Nanobody designs against a putative quinol monooxygenase from Eubacteriales

Target sequence: MSQSVITLNVIYTLKPGMASAFLNALAEDGVLDRIRQEAGCLQYEMFAAADTPDRLLLAEQWDSQANMDAHVAGPHFKTMQSIEGLHVDGVEVRRFDPPKD

Starting nanobody, numbered sequentially along its chain: QVQLQESGGGLEQPGGSLRLSCATSGVDVSKNTLGWYRQAPGKQRELVATFGSDGKIDYADFVEGRFTISRDNAKNTVYLQMNGLRPEDTAVYYCHAMREYDDGWTYKYYWGQGTQVTVSS

In silico complex, binder last:
């Protein structure tokens, strides 16, 4: 059985003025680097919206559902949620699958 | 504009009770999944209870029957009744809401600002 790559765009809406604090907290913890080293992580990159303050995009790719499920059950995802709760108002997750025939 | 406003936190003695409220706007509590998480200093945020969009209720094992999640659809509010409080229940409690969109590919979730619960030792 082949596994399809899972592509996610995770859009953060930060509490007003909190984008820098959120990014600094992530950098000081080092959690993004640890997630990038997890099995099956193909991409885990944070981008800032150029024209909208307090909006960030986390671009994720995982090589399988199993590895993404392991990430979600793991300690680094919990660290992300902990830091989110201090800085983030809302999160939008958009999942992209390959086109169907 | 989704807003989640927690209230009802405070200081209690062991064995005491508190009722947390999460008043919501922009999310219909009768049609979406809402829940409570908590985070103690130096610990990871953890799920306490959920009230699913399908009406199913789940509790974390550490709740041990002491807490009850409920909702009032007319007030668009979710509650957490906390009985038998213990010092280890000391944490900031966060309301959490999850909305799934019709496209099958998008969901959004939101955090409240939190309410402090302190149980004296």
């Amino acid at each position: 059985m082949s596994q399809s790559v899972i592509t996610l765009n995770v859009i953060y809406t930060l509490k007003p003025g909190m984008a820098s604090a959120f990014l600094n907290a992530l950098a000081e913890d080092g959690v993004l680097d640890r997630i990038r080293q997890e099995a099956g992580c193909l991409q885990y990159e944070m981008f800032a919206a150029a024209d909208t303050p307090d909006r960030l995009l986390l671009a994720e790719q995982w090589d399988s559902q199993a590895n993404m499920d392991a990430h979600v059950a793991g300690p680094h995802f919990k660290t992300m949620q902990s830091i989110e709760g201090l800085h983030v108002d809302g999160v939008e997750v958009r999942r992209f699958d390959p086109p169907k025939d | 504009q989704v807003q989640l406003q927690e209230s009802g936190g405070g200081l209690e003695q062991p064995g005491g009770s508190l009722r947390l409220s999460c008043a919501t706007s922009g999310v219909d509590v009768s049609k979406n999944t809402l829940g409570w998480y908590r985070q103690a200093p130096g610990k990871q945020r953890e799920l306490v209870a959920t009230f699913g969009s399908d009406g199913k209720i789940d509790y974390a094992d550490f709740v041990e029957g002491r807490f009850t999640i409920s909702r009032d659809n007319a007030k668009n509010t979710v509650y957490l009744q906390m009985n038998g409080l213990r010092p280890e229940d000391t944490a900031v409690y966060y309301c959490h809401a999850m909305r799934e969109y019709d496209d099958g590919w998008t969901y959004k979730y939101y955090w409240g600002q939190g309410t402090q619960v302190t149980v004296s030792s």

All structures and binding outcomes here were computed from predicted complexes rather than measured.

The first mutant carried three replacements in the nanobody's CDR3: Y to N at position 107, K to Y at position 108 and Y to I at position 110. Together they were predicted to be damaging. In the starting design, Y107 had formed a backbone hydrogen bond with target V93, K108 had made a salt bridge with target E92, and Y110 had only grazed target D89 and G90. The mutant could not be placed reliably on the target. Losing the charge at 108 may have contributed, but the start remained the working design without any single cause being established.

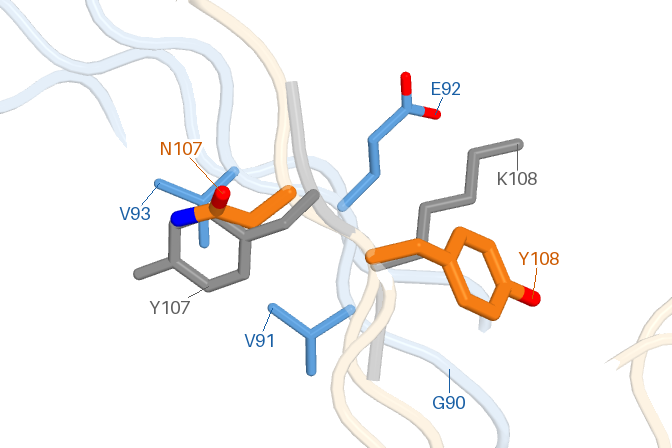
K to Y at position 108 and Y to N at position 107 near target G90, V91, E92 and V93, with old side chains gray, new ones orange and target residues blue. Each close-up shows one of several predicted models, with close polar atoms joined by dashes; the text counts only contacts that most of the models share.

Y to W at position 110, made alone, was predicted to be advantageous. Where the tyrosine had hardly reached the target, tryptophan lay against target G90. Glycine leaves the backbone of a strand exposed, and the broader ring probably covered that flat patch better. This mutant became the working design.

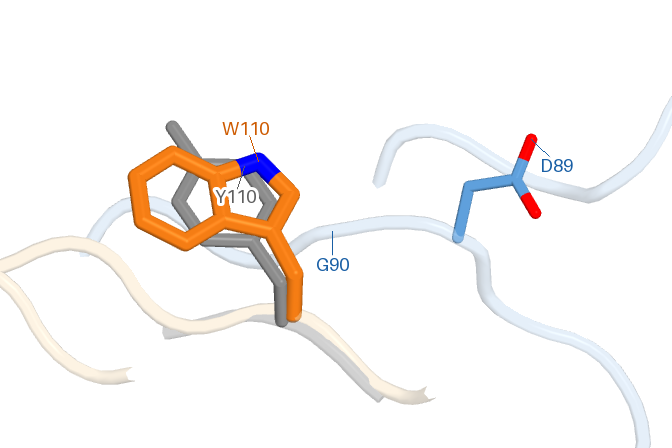
Y to W at position 110, beside target D89 and G90.

The next mutant combined W to T at position 105 with K to R at position 108, and the prediction was advantageous. Threonine kept both the backbone hydrogen bond and the packing with target R95, while arginine, like lysine, lay against target E92 and formed a salt bridge with it. Arginine's broad charged group may meet a carboxylate more readily, but the unchanged contacts did not show which replacement helped. Both were carried forward.

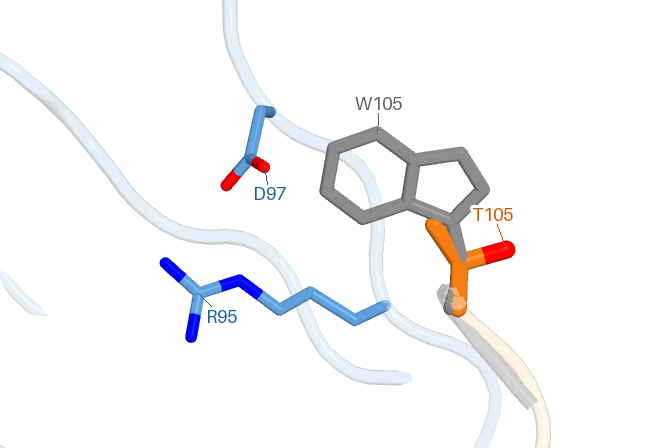
W to T at position 105, with target R95 and D97.

L to M at position 34, R to L at position 99 and Y to W at position 107 were predicted to be tolerated as a group. Neither position 34 in CDR1 nor position 99 in CDR3 touched the target consistently. W107 kept the tyrosine's backbone bond and packing with target V93 and also reached target R95. That added contact brought no net gain in this combination, and the working design was unchanged.

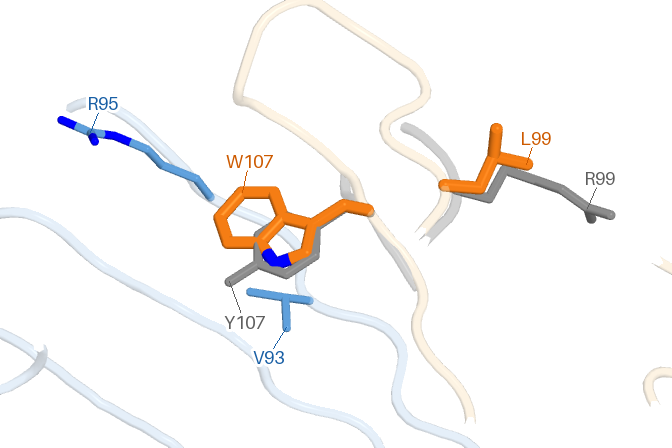
Y to W at position 107 and R to L at position 99, with target V93 and R95.

Pairing T to P at position 105 with Y to V at position 107 was damaging in the prediction, and neither was kept. Proline preserved the contacts with target R95. Valine held the backbone bond to target V93 but no longer packed against it, suggesting that it was too short for the site. Proline's constraint on the loop could also have played a part.

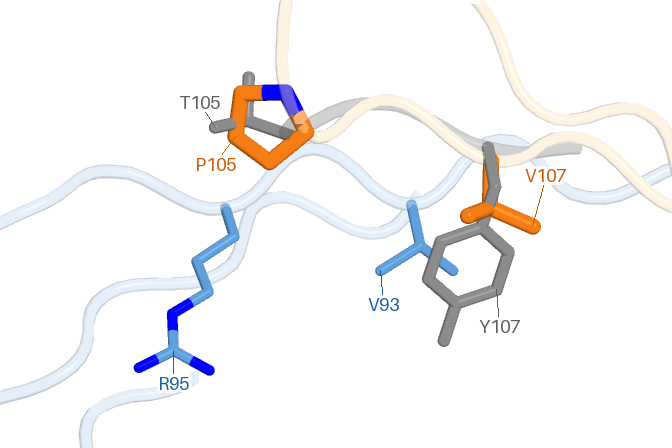
T to P at position 105 and Y to V at position 107, near target V93 and R95.

R to K at position 108 together with Y to F at position 109 was predicted to be damaging. Lysine retained the salt bridge with target E92, and phenylalanine retained the backbone bond and packing with target V91. Without a hydroxyl, however, residue 109 lost its hydrogen bond to target E84, along with its packing there, and the nanobody's framework residue W111 also lost its hydrogen bond to E84. Leaving that glutamate without these partners was a likely cost, though the lysine may have added to it. The pair was discarded.

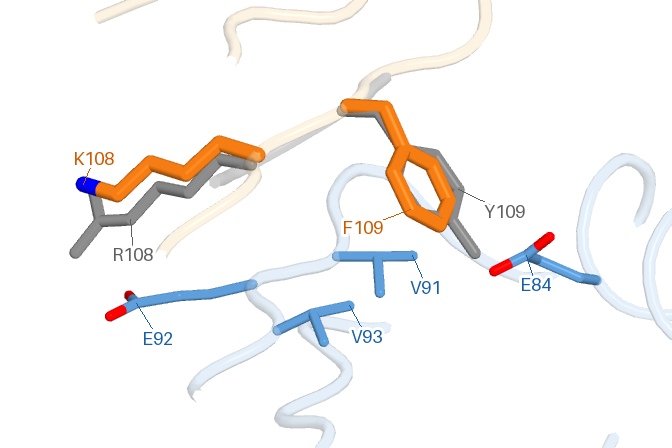
Y to F at position 109 and R to K at position 108, with target E84, V91, E92 and V93.

G to A at position 52, in CDR2, was predicted to be tolerated. Neither residue made a lasting contact with the target, so the added methyl group apparently had little bearing on the interface. The working design kept its glycine.

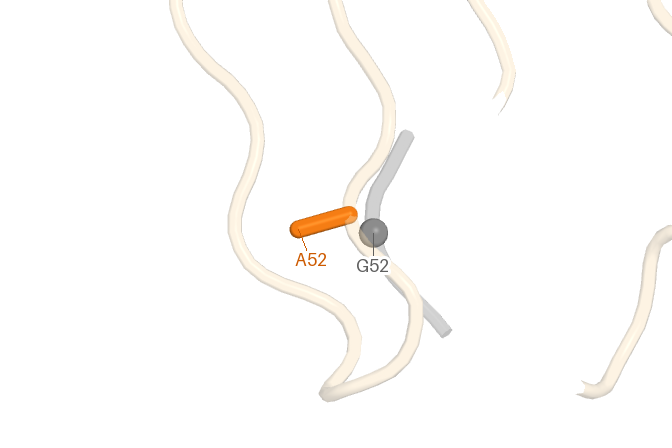
G to A at position 52, with no target residue close enough to be drawn.

A mutant with Y to F at position 107 and R to Y at position 108 was computed to be damaging and was set aside. F107 reproduced the tyrosine's contacts with target V93. Y108 still rested against target E92 but could not form a salt bridge. The missing charge was the more plausible cause, although the two replacements were not separated.

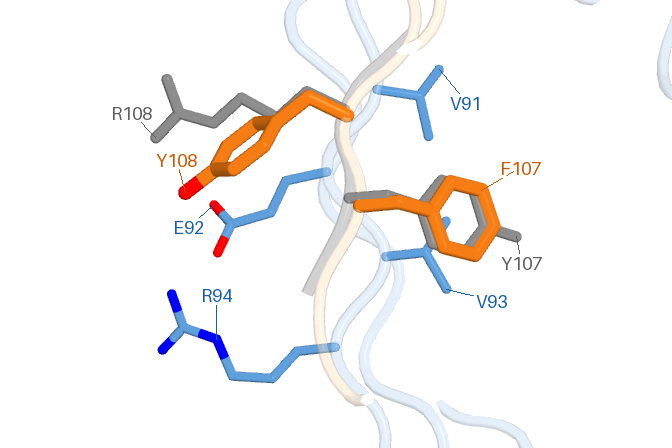
Y to F at position 107 and R to Y at position 108, along target V91, E92, V93 and R94.

T to L at position 105, Y to L at position 107 and Y to R at position 109 were together predicted to be tolerated. The leucines maintained the backbone bonds and packing with target R95 and V93, respectively. R109 kept its hold on target V91 and exchanged the tyrosine's hydrogen bond to target E84 for a salt bridge, which suggested that a polar partner for E84 mattered more than an aromatic ring. Packing from residue 109 onto E84, and from nanobody T106 onto target E92, was lost. With no net gain, the working design stood.

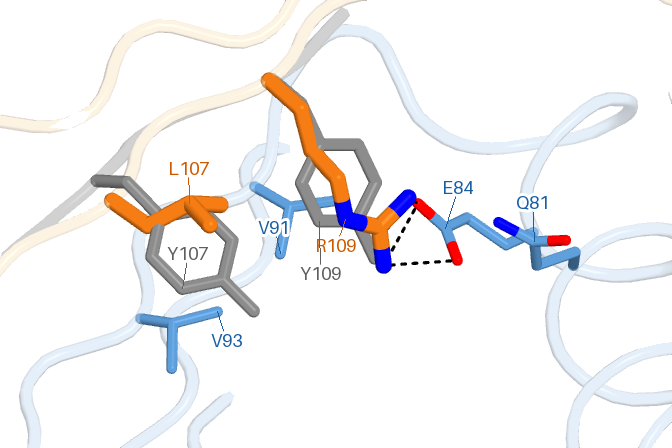
Y to R at position 109 and Y to L at position 107, with target Q81, E84, V91 and V93.

For N to L at position 32, the predicted effect was neutral. This CDR1 position had no persistent contact with the target as either a polar or a hydrophobic residue, and the replacement was not adopted.

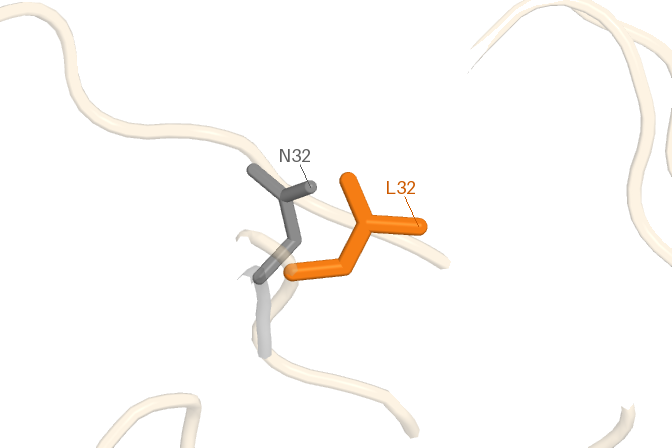
N to L at position 32, with no target residue within drawing range.

Four replacements came next: G to A at position 52, E to V at position 100, Y to L at position 101 and Y to W at position 107. The combination was predicted to be advantageous and became the working design. Only residue 107 engaged the target steadily, and tryptophan again added packing on target R95 to the contacts with V93. An indole suits the flank of an arginine, but W107 and A52 had each appeared in a mutant that made no difference. V100 and L101 may have influenced the shape of CDR3, so no one replacement could be credited.

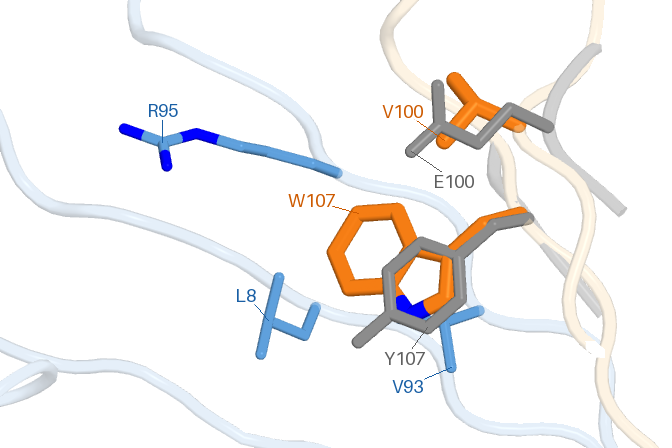
Y to W at position 107 and E to V at position 100, with target L8, V93 and R95.

T to M at position 105, T to F at position 106, R to Y at position 108 and Y to L at position 109 were predicted to be severely damaging in combination. The original residues had bonded to the backbone of target R95 and V91, packed on E92, and supplied polar partners to E92 and E84. No dependable binding arrangement emerged for the mutant, and it was dropped. Removing the partners of both glutamates at once was a plausible cause, though the effects at 105 and 106 were unknown.

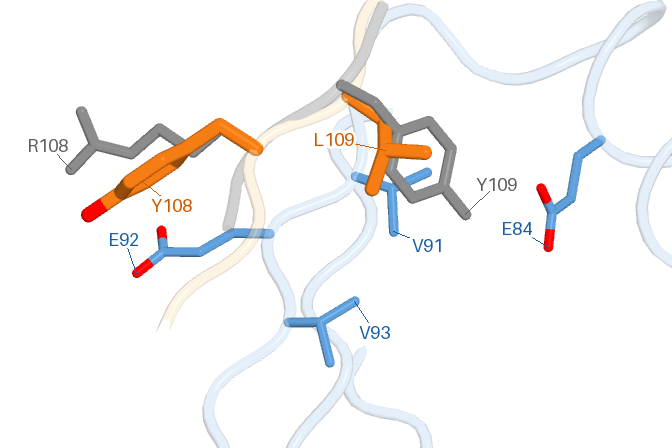
Y to L at position 109 and R to Y at position 108, with target E84, V91, E92 and V93.

On its own, Y to P at position 109 was strongly damaging in the prediction. The tyrosine had bonded to target E84 through its side chain and to target V91 through its backbone, whereas the mutant had no trustworthy placement. Proline lacks both the hydroxyl and a backbone amide hydrogen and fits poorly within a strand, so it probably disrupted both interactions. Y109 stayed.

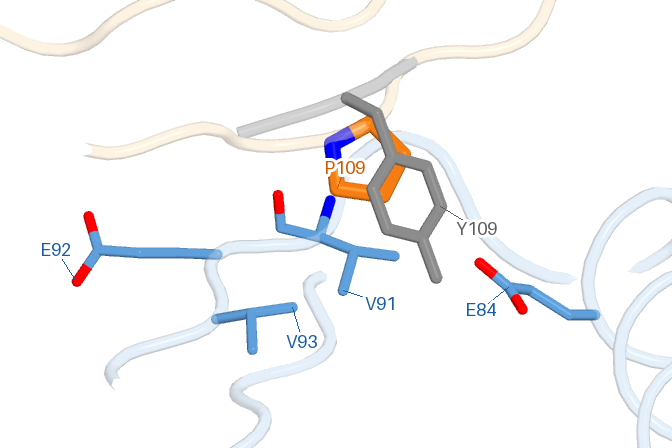
Y to P at position 109, laid onto the earlier design's pose, with target E84, V91, E92 and V93.

K to I at position 31, K to S at position 56 and R to L at position 99 were predicted to be tolerated. They removed a positive charge from each CDR, but none of these positions was in regular contact with the target before or after. The working design did not change.

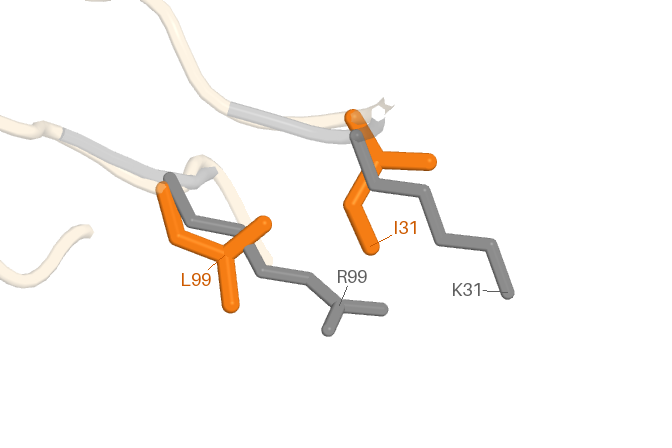
K to I at position 31 and R to L at position 99, with no target residue near enough to show.

Y to F at position 109, this time alone, was predicted to be severely damaging. Phenylalanine preserved the backbone bond and packing with target V91 but lost the hydrogen bond and packing with target E84. Because only a hydroxyl had been removed, this was the clearest evidence that E84 needed a polar partner here. It also agreed with the earlier tolerance of arginine. The tyrosine was retained.

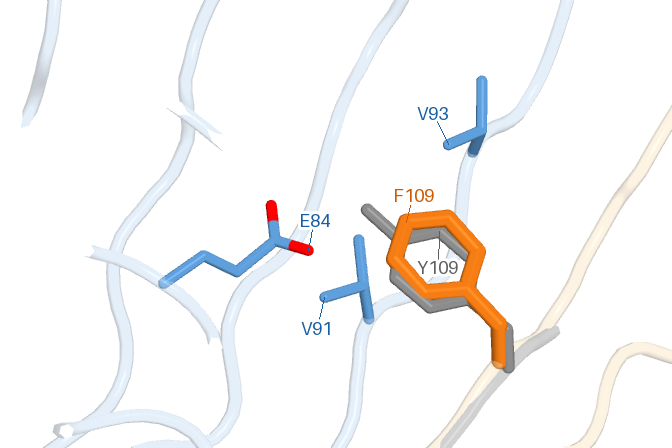
Y to F at position 109, with target E84, V91 and V93.

The mutant with N to L at position 32, M to K at position 98 and R to L at position 99 was computed to be advantageous, and all three entered the working design. None touched the target consistently, but nanobody W111 gained packing on target Q81, hinting at a small shift in how the nanobody sat. L32 and L99 had appeared earlier without benefit, while K98 was never tested alone. The contacts left the source of the gain unresolved.

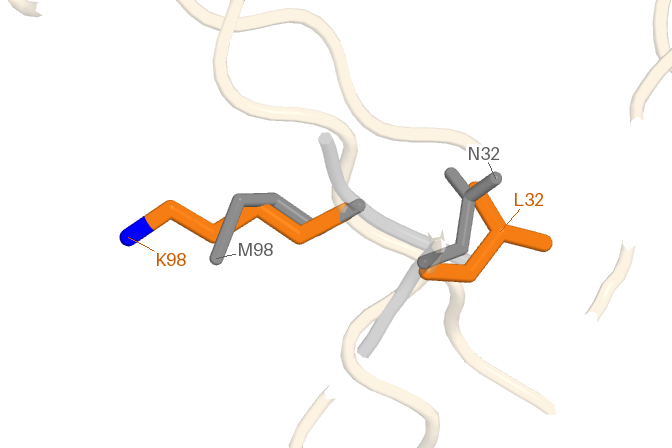
N to L at position 32 and M to K at position 98, with no target residue close enough to appear.

T to H at position 105 was predicted to be tolerated. Both residues made the same backbone hydrogen bond with target R95, an interaction that depends little on the side chain. Threonine remained in the working design.

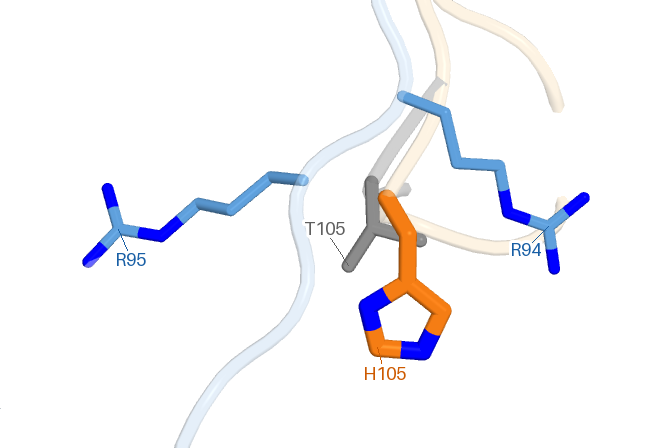
T to H at position 105, beside target R94 and R95.

I to T at position 57, W to Y at position 107 and R to K at position 108 were jointly predicted to be damaging and were not kept. Position 57 in CDR2 had no stable target contact either way. Tyrosine held on to target V93 but gave up the packing on target R95. Lysine still lay against target E92 but, unlike in earlier designs, made no salt bridge. Either loss could have accounted for the decline.

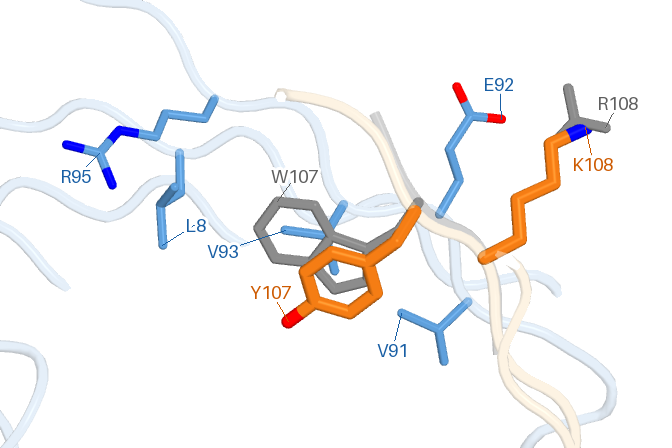
W to Y at position 107 and R to K at position 108, with target L8, V91, E92, V93 and R95.

The best design overall was the working design that had gained L32, K98 and L99, and it also carried A52, V100, L101, T105, W107, R108 and W110. Its interface was modelled with confidence, and it was predicted to bind far better than the start.

Final sequence: QVQLQESGGGLEQPGGSLRLSCATSGVDVSKLTLGWYRQAPGKQRELVATFASDGKIDYADFVEGRFTISRDNAKNTVYLQMNGLRPEDTAVYYCHAKLVLDDGTTWRYWWGQGTQVTVSS

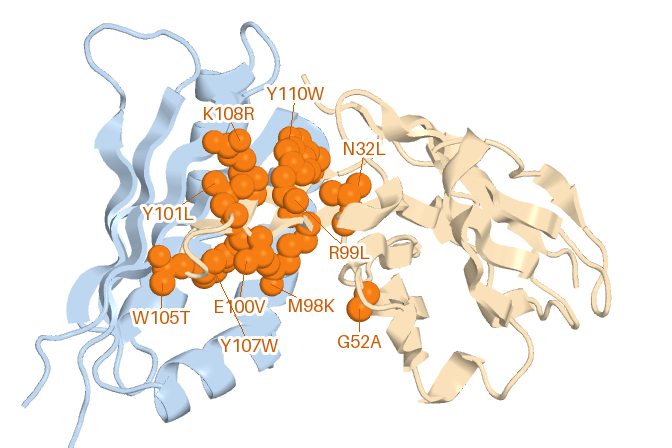
The whole final complex, with the target pale blue, the nanobody pale orange and the side chains that differ from the start as orange spheres.

The predictions favored a CDR3 lying along the target's strand, with nanobody positions 105, 107 and 109 bonded to the backbone of target R95, V93 and V91. Beside it, framework Q44 met target P75, K78 and T79, R45 met S82 and G85, and W111 met Q81, E84 and G85. These framework residues were never varied, so their requirements remained untested.

Among the side chains, the predictions favored a polar partner for target E84 at position 109, preferably tyrosine, though arginine was tolerated in one combination. Position 108 did best with a positive charge facing target E92, particularly arginine, alongside T106. Position 107 suited a side chain large enough to pack on target V93, with tryptophan also reaching R95, and position 110 benefited from tryptophan over target G90. Position 105 was comparatively permissive. The predictions argued most strongly against phenylalanine or proline at 109 and, on evidence from combined replacements only, against an uncharged residue at 108 or a small one at 107.